Editing a nanobody against a phage connector protein

The starting design is a nanobody whose three binding loops, the CDRs, rest on a mostly helical surface of the phage gp6-like head-tail connector protein from Anaerotruncus colihominis. All structures and outcomes here are computed predictions, and none has been confirmed by experiment.

Target sequence: MIGGGGMNVQQQVEKIKRQLGISGDAANDLIIRDLFEDWNAAALSICNRDEATPVMQAAVCDAVAAAFLRRGGEGMTGYSAGGQSYSYEDIQKKLYDRLISSNQRVYRL

Starting nanobody: QVQLVESGGALVQPGGSLRLSCAASGFILRLSDMRWYRQAPGKEREWVAGMRAVSTSTSYEDSVKGRFTISRDDARNTVYLQMNSLKPEDTAVYYCNVFLTRFYWGQGTQVTVSS

Predicted structure:
């Protein structure tokens, strides 16, 4: 959905596709959009905000890209050749830590 | 590997209480939106309650509002459903659920409310 405070959802999807090296490939657009919307919702909750800041959007895009690659690995092999694999726990912790360390959380009761 | 394991289901009399647990592994439950669903025999699975990541924001299906409470224990990576004033129509298999890259479900735990 198009919202204030940064790029719209389609722009975020295209940014994520560039990070993944699949620009121009529409086969995964709906999945990437779903991932962005759900992970963005988690980021909004972490930060206690109704709208994402550009810093939050960048962090979410990185997390979605990592989650997408992780999803592909669950049913397939051969792409995680570096000997390092990111678990969902790692992706979630990195997102959380980045949002907190960049002062994106609004503190109130 | 993402896993959700429900427990705490039992046979209980009308008006009784139960607390269900959903132990999570393979992801950080506090940083996820968590949901409870239920499915009675011959019926479709229906949403019961939800809890937003990090916050105390919760939501409930109308028929359970005021009787059920969702909560979590971050240290145990576990979400709970406290069910009070149980009625025969609450009889169902209860499931917890998360979306990470797809929906993940537990195996379910049976709750039976009967005299």
């Amino acid at each position: 959905m198009i919202g204030g405070g940064g790029m719209n959802v389609q722009q975020q999807v295209e940014k994520i596709k560039r990070q993944l090296g699949i620009s121009g490939d529409a086969a995964n657009d709906l999945i990437i959009r779903d991932l962005f919307e759900d992970w963005n919702a988690a980021a909004l909750s972490i930060c206690n905000r109704d709208e994402a800041t550009p810093v939050m959007q960048a962090a979410v895009c990185d997390a979605v890209a990592a989650a997408f690659l992780r999803r592909g690995g669950e049913g397939m092999t051969g792409y995680s050749a570096g000997g390092q694999s990111y678990s969902y726990e790692d992706i979630q912790k990195k997102l959380y830590d980045r949002l907190i360390s960049s002062n994106q959380r609004v503190y109130r009761l | 590997q993402v896993q959700l394991v429900e427990s705490g289901g039992a046979l209980v009399q009308p008006g009784g209480s139960l607390r269900l647990s959903c132990a999570a592994s393979g992801f950080i439950l506090r940083l996820s939106d968590m949901r409870w669903y239920r499915q009675a025999p011959g019926k479709e699975r229906e949403w019961v309650a939800g809890m937003r990541a990090v916050s105390t924001s919760t939501s409930y299906e109308d028929s359970v509002k005021g009787r059920f409470t969702i909560s979590r224990d971050d240290a145990r990576n576990t979400v709970y459903l406290q069910m009070n004033s149980l009625k025969p129509e609450d009889t169902a298999v209860y499931y917890c659920n998360v979306f990470l890259t797809r929906f993940y479900w537990g195996q379910g735990t049976q709750v039976t409310v009967s005299s």

Residues are numbered sequentially along each chain, without an antibody numbering scheme. The binder's CDR1 lays Ile28 and Leu31 against the target around Gln92, while CDR2 sets Ala53 and Val54 against target Ala42 and Ile46. CDR3 reaches from target Leu35, Asp38 and Trp39 across to Arg71, Glu74 and Tyr88. Each design below edits the baseline, meaning the best nanobody so far, and is compared with it.

The edit p.Thr101Lys, in CDR3, ranks far worse. The original threonine nestles among target Leu35, Ala67, Arg71 and Tyr88, with a hydrogen bond to Tyr88 and a backbone hydrogen bond to Arg71. With lysine, the binder cannot be placed reliably. The site probably lacks room for a long side chain, and a positive charge beside Arg71 may add to the cost.

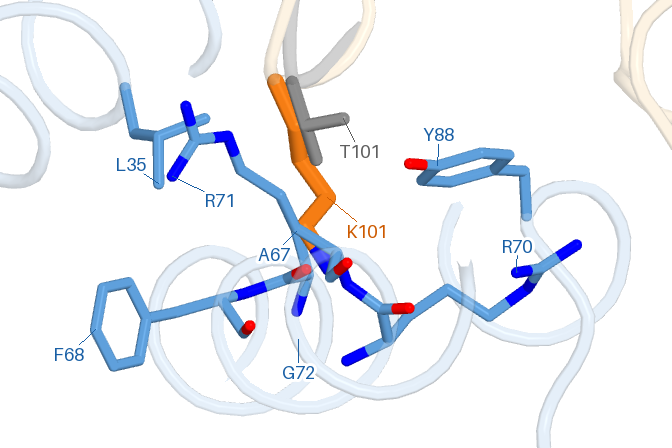
The edit p.Thr101Lys is laid onto the baseline pose near target Leu35, Arg71 and Tyr88, with the old side chain gray, the new one orange and target residues blue. Throughout, dashed lines are the polar contacts of just the one model drawn; the text goes by what most predictions agree on, which may be fewer bonds.

Combining p.Asp33Asn and p.Met34Val in CDR1 with p.Phe103Asn in CDR3 is predicted to weaken binding greatly. None of the original residues touches the target consistently, yet the pose becomes uncertain. The contacts do not explain this result.

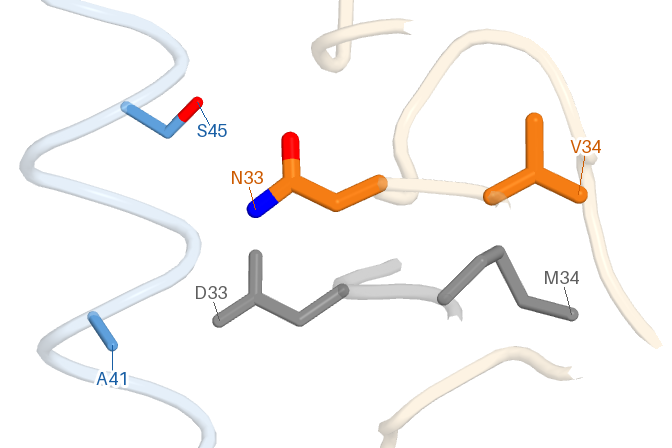
The edits p.Asp33Asn and p.Met34Val appear with target Ala41 and Ser45.

With p.Phe99Tyr in CDR3, the design ranks far worse. Phenylalanine lies against target Asp38, whereas the tyrosine design has no dependable pose. Tyrosine adds only a hydroxyl, which suggests that extra length or polarity fits poorly here.

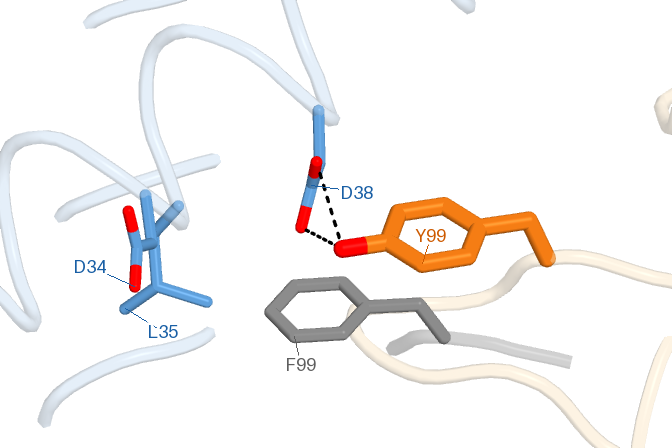
The edit p.Phe99Tyr is shown beside target Asp34, Leu35 and Asp38.

A design spanning all three loops, with p.Ser32Phe, p.Arg52Leu and p.Leu100Tyr, ranks far below the baseline. Binder Ser32 originally hydrogen-bonds to target Gln92, and binder Arg52 to the backbone of target Ala41, while binder Leu100 leans on target Tyr88. Phenylalanine and leucine side chains cannot make those bonds, but with the pose unresolved, no single edit can be blamed.

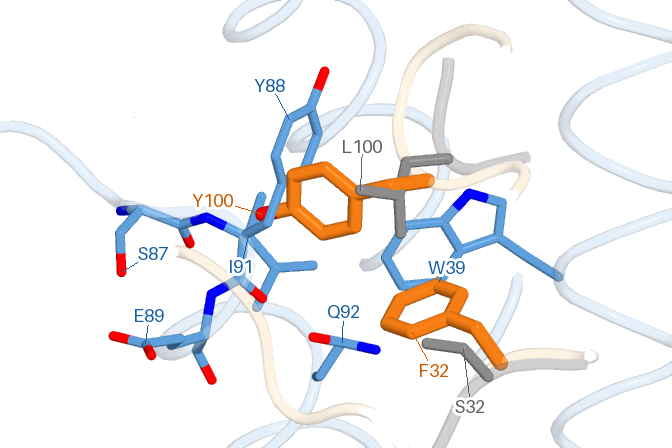
The edits p.Leu100Tyr and p.Ser32Phe are overlaid on the baseline pose near target Trp39, Tyr88 and Gln92.

Together, p.Leu31Phe, p.Phe99Ile and p.Leu100Ile are predicted to weaken binding sharply. In the baseline, Leu31 fits against target Ile46, Gln92 and Tyr96, and the CDR3 pair meets target Asp38, Trp39 and Tyr88. Every replacement is hydrophobic, yet no convincing pose emerges, so shape seems to matter at one or more of these positions.

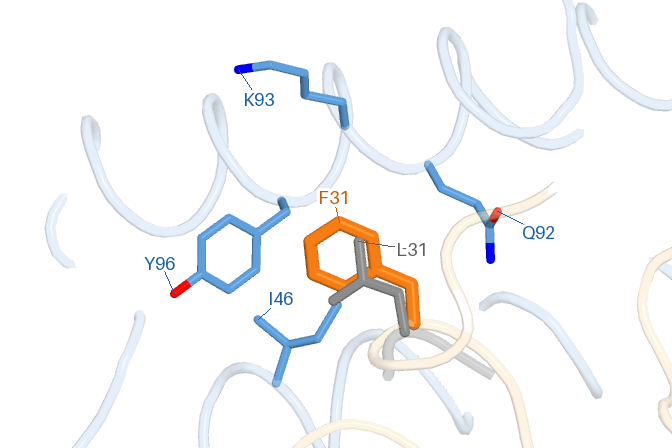
The edit p.Leu31Phe is placed on the baseline pose among target Ile46, Gln92 and Tyr96.

On its own, p.Leu31Met ranks far worse. Leucine's packing against target Ile46, Gln92 and Tyr96 gives way to an uncertain placement of the whole binder. Methionine is similar in size but unbranched and more flexible, so this patch may depend on leucine's particular shape.

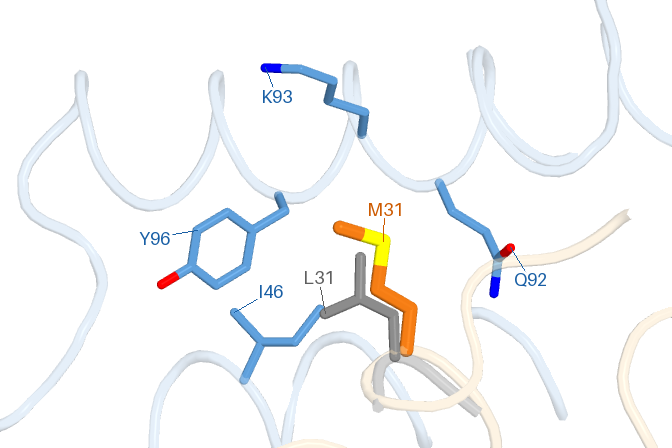
The edit p.Leu31Met is laid onto the baseline pose beside target Ile46, Gln92 and Tyr96.

The edit p.Leu100Phe is predicted to weaken binding greatly. Leucine rests on target Tyr88 while its backbone hydrogen-bonds to target Trp39. The phenylalanine design cannot be positioned with confidence, perhaps because a rigid ring will not fit while the backbone stays within reach of Trp39.

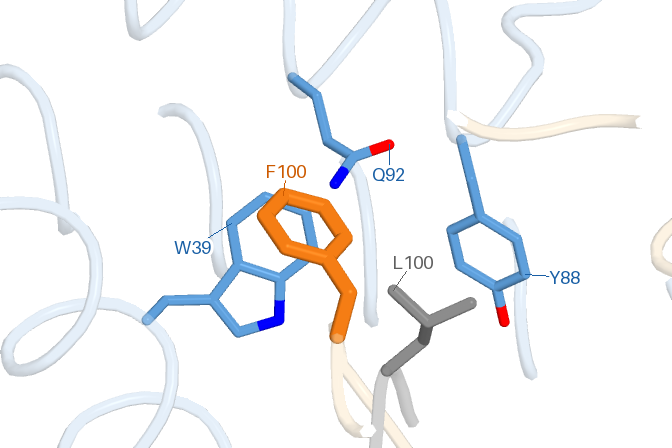
The edit p.Leu100Phe is overlaid on the baseline pose with target Trp39, Tyr88 and Gln92.

The design carrying p.Arg30Phe, p.Phe99Gly and p.Thr101Trp ranks far worse. Binder Arg30, in CDR1, only grazes target Tyr96, but glycine removes the ring that meets target Asp38, and tryptophan puts a bulky group where threonine fits beside target Ala67. Either CDR3 edit could account for the lack of a reliable pose, though the three effects cannot be separated.

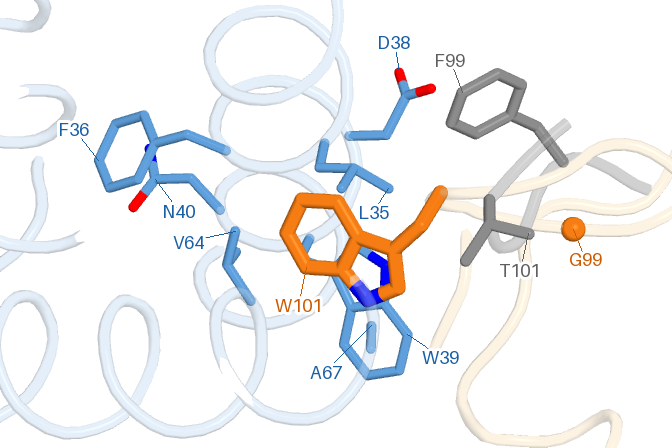
The edits p.Thr101Trp and p.Phe99Gly are placed on the baseline pose near target Leu35, Asp38, Trp39 and Ala67.

The design carrying p.Ser32Thr, p.Asp33Ser and p.Phe103Asn ranks better. Binder position 32 trades its hydrogen bond to target Gln92 for a faint touch, and positions 33 and 103 make no steady contact before or after. The gains appear elsewhere: binder Arg35 forms a salt bridge with target Asp38, and binder Phe99 now also packs against target Asp34. Removing a negative charge may free Arg35 to pair with the target, but no edit is isolated here. All three carry forward into the new baseline.

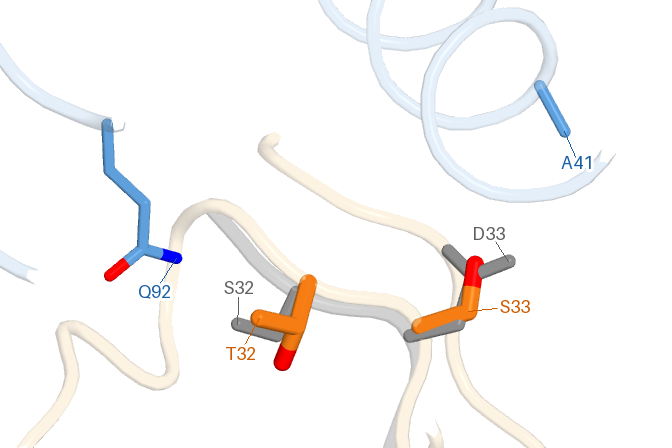
The edits p.Ser32Thr and p.Asp33Ser appear with target Ala41 and Gln92.

Made alone on this baseline, p.Met34Val ranks far worse. The methionine has no steady target contact, yet valine leaves the pose undetermined. This position usually points into a nanobody's core, so it may support CDR1 from beneath. The same edit could also explain the poor ranking of the earlier combination that contains it.

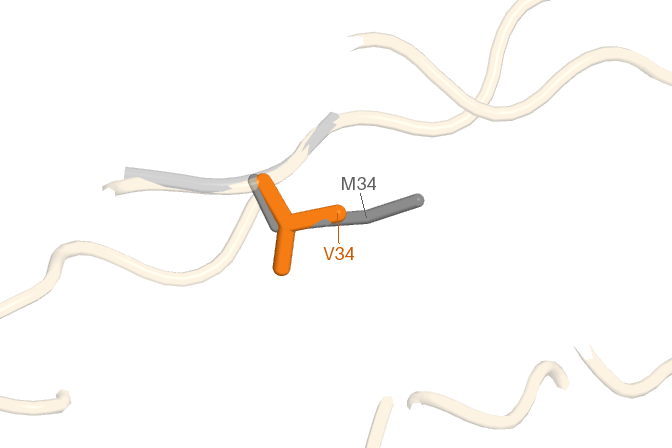
The edit p.Met34Val is laid onto the baseline pose, with no target residue near enough to draw.

In CDR2, p.Arg52Lys is predicted to strengthen binding. In the current baseline the arginine packs against target Ser45, which lysine only brushes. Lysine keeps the positive charge with a smaller end group, but the contacts offer no clear reason for the gain. The edit joins the baseline.

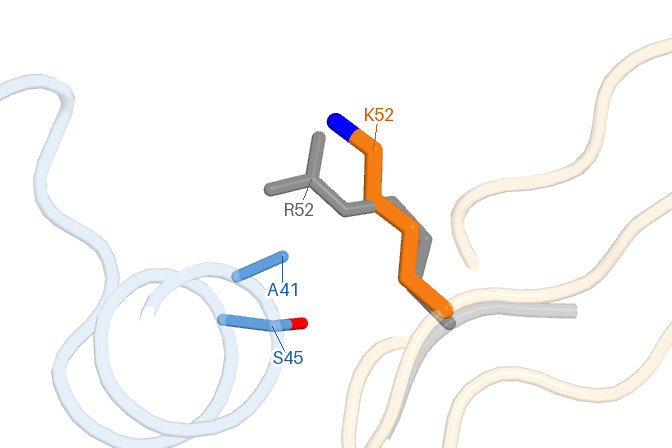
The edit p.Arg52Lys is shown beside target Ala41 and Ser45.

In CDR1, p.Ile28Val is predicted to weaken binding sharply. Isoleucine lies along target Glu89 and Gln92 and makes a backbone hydrogen bond to Gln92. Valine is just one carbon smaller, yet gives no trustworthy pose. The extra reach may be needed to pack against the nonpolar stems of these polar side chains.

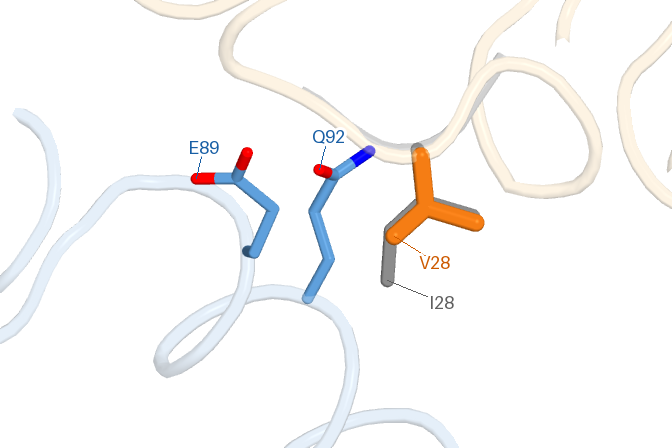
The edit p.Ile28Val is overlaid on the baseline pose next to target Glu89 and Gln92.

With p.Phe27Asn, p.Val54Ala and p.Arg102Leu, one in each loop, the design ranks far worse. In the baseline, Phe27 makes a backbone hydrogen bond to target Glu89, Val54 covers target Ile46, and Arg102 forms a salt bridge with target Glu74 while lying against the like-charged target Arg71. Leucine would remove that repulsion but also the bridge, and alanine offers less packing surface. The new pose is too uncertain to tell which loss matters.

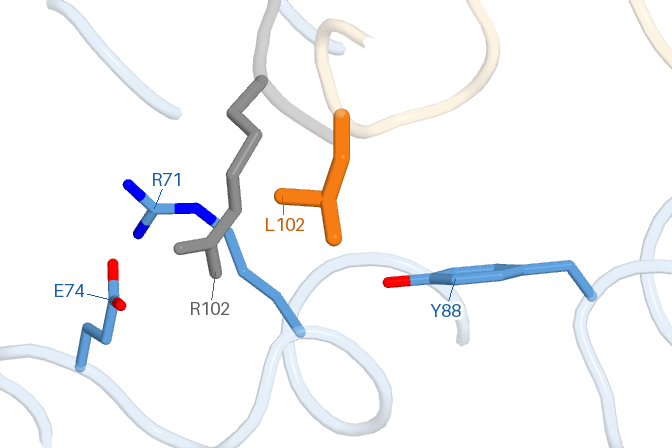
The edit p.Arg102Leu is placed on the baseline pose near target Arg71, Glu74 and Tyr88.

The CDR1 edits p.Arg30Ser, p.Leu31Ile and p.Arg35Gln together rank far worse. Binder Arg30 now sits near the positive target Arg105, and binder Arg35 only skims target Asp38, so neither looks essential. Binder Leu31 still meets target Ile46, Gln92 and Tyr96. Given the methionine result, its altered branching is a plausible but unproven reason that no reliable pose appears.

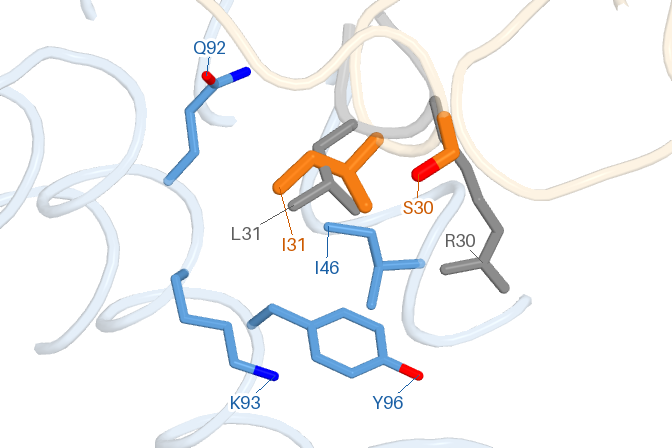
The edits p.Leu31Ile and p.Arg30Ser are laid onto the baseline pose near target Ile46, Gln92 and Tyr96.

The edit p.Thr101Phe ranks worse than the baseline. The binder adopts a different pose, in which the ring meets target Trp39, Ala42, Ala43, Ile46, Gln92 and Leu95, away from threonine's site by Ala67, Arg71 and Tyr88. As with lysine and tryptophan, the original site seems too tight, and the new hydrophobic packing apparently does not make up for leaving it.

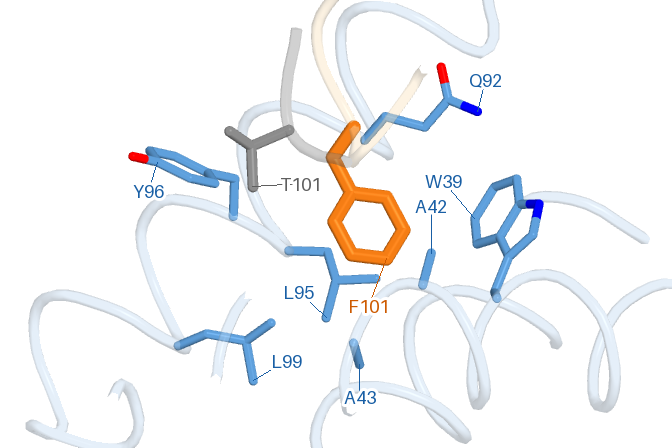
The edit p.Thr101Phe is shown with the old binder laid onto the new pose, near target Trp39, Ala42, Gln92 and Leu95.

The edit p.Phe99Lys is predicted to weaken binding greatly. Phenylalanine spans target Asp34, Leu35 and Asp38. Lysine keeps only Asp38, with which it forms a salt bridge, and binder Leu31 loses contact with target Ile46. Even beside acidic residues, the ring's broad packing appears to be worth more than a complementary charge.

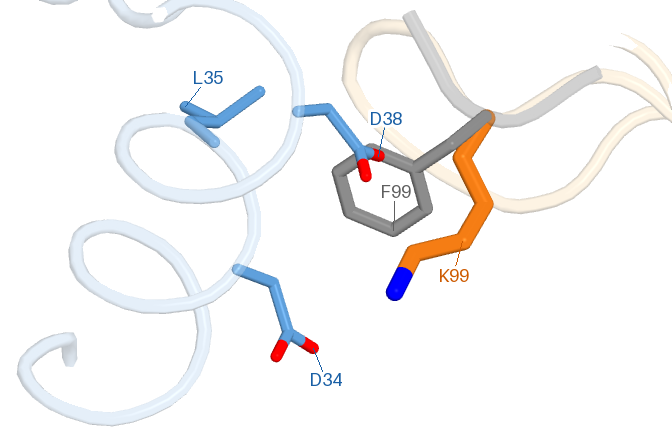
The edit p.Phe99Lys appears with target Asp34, Leu35 and Asp38.

The best design overall carries p.Ser32Thr, p.Asp33Ser, p.Arg52Lys and p.Phe103Asn. It ranks far better than the start, and its interface is predicted with moderate confidence.

Final nanobody: QVQLVESGGALVQPGGSLRLSCAASGFILRLTSMRWYRQAPGKEREWVAGMKAVSTSTSYEDSVKGRFTISRDDARNTVYLQMNSLKPEDTAVYYCNVFLTRNYWGQGTQVTVSS

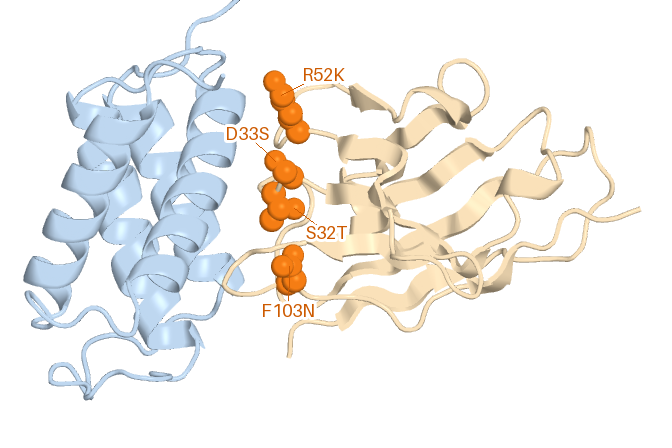
The whole final complex shows the target in pale blue and the binder in pale orange, with side chains that differ from the start as orange spheres.

Against this target, the predictions favor a binder that keeps closely fitting side chains at the heart of the interface. In CDR1, that means Ile28 along target Glu89 and Gln92, and Leu31 against target Ile46 and Tyr96. In CDR3, it means the plain aromatic ring of Phe99 over target Leu35 and Asp38, aliphatic Leu100 by target Trp39 and Tyr88, and small, hydrogen-bonding Thr101 by target Arg71 and Tyr88. Binder Met34 is favored too, probably as internal support. Binder Val54 supplies hydrophobic packing and Arg102 a salt bridge, though neither is tested alone.

The predicted gains come from around this core: lysine at binder position 52, and Thr32, Ser33 and Asn103 as a set. The predictions argue against adding bulk at 100 or 101, putting a hydroxyl or positive charge at 99, shortening 28 or reshaping 31, however conservative the edit looks.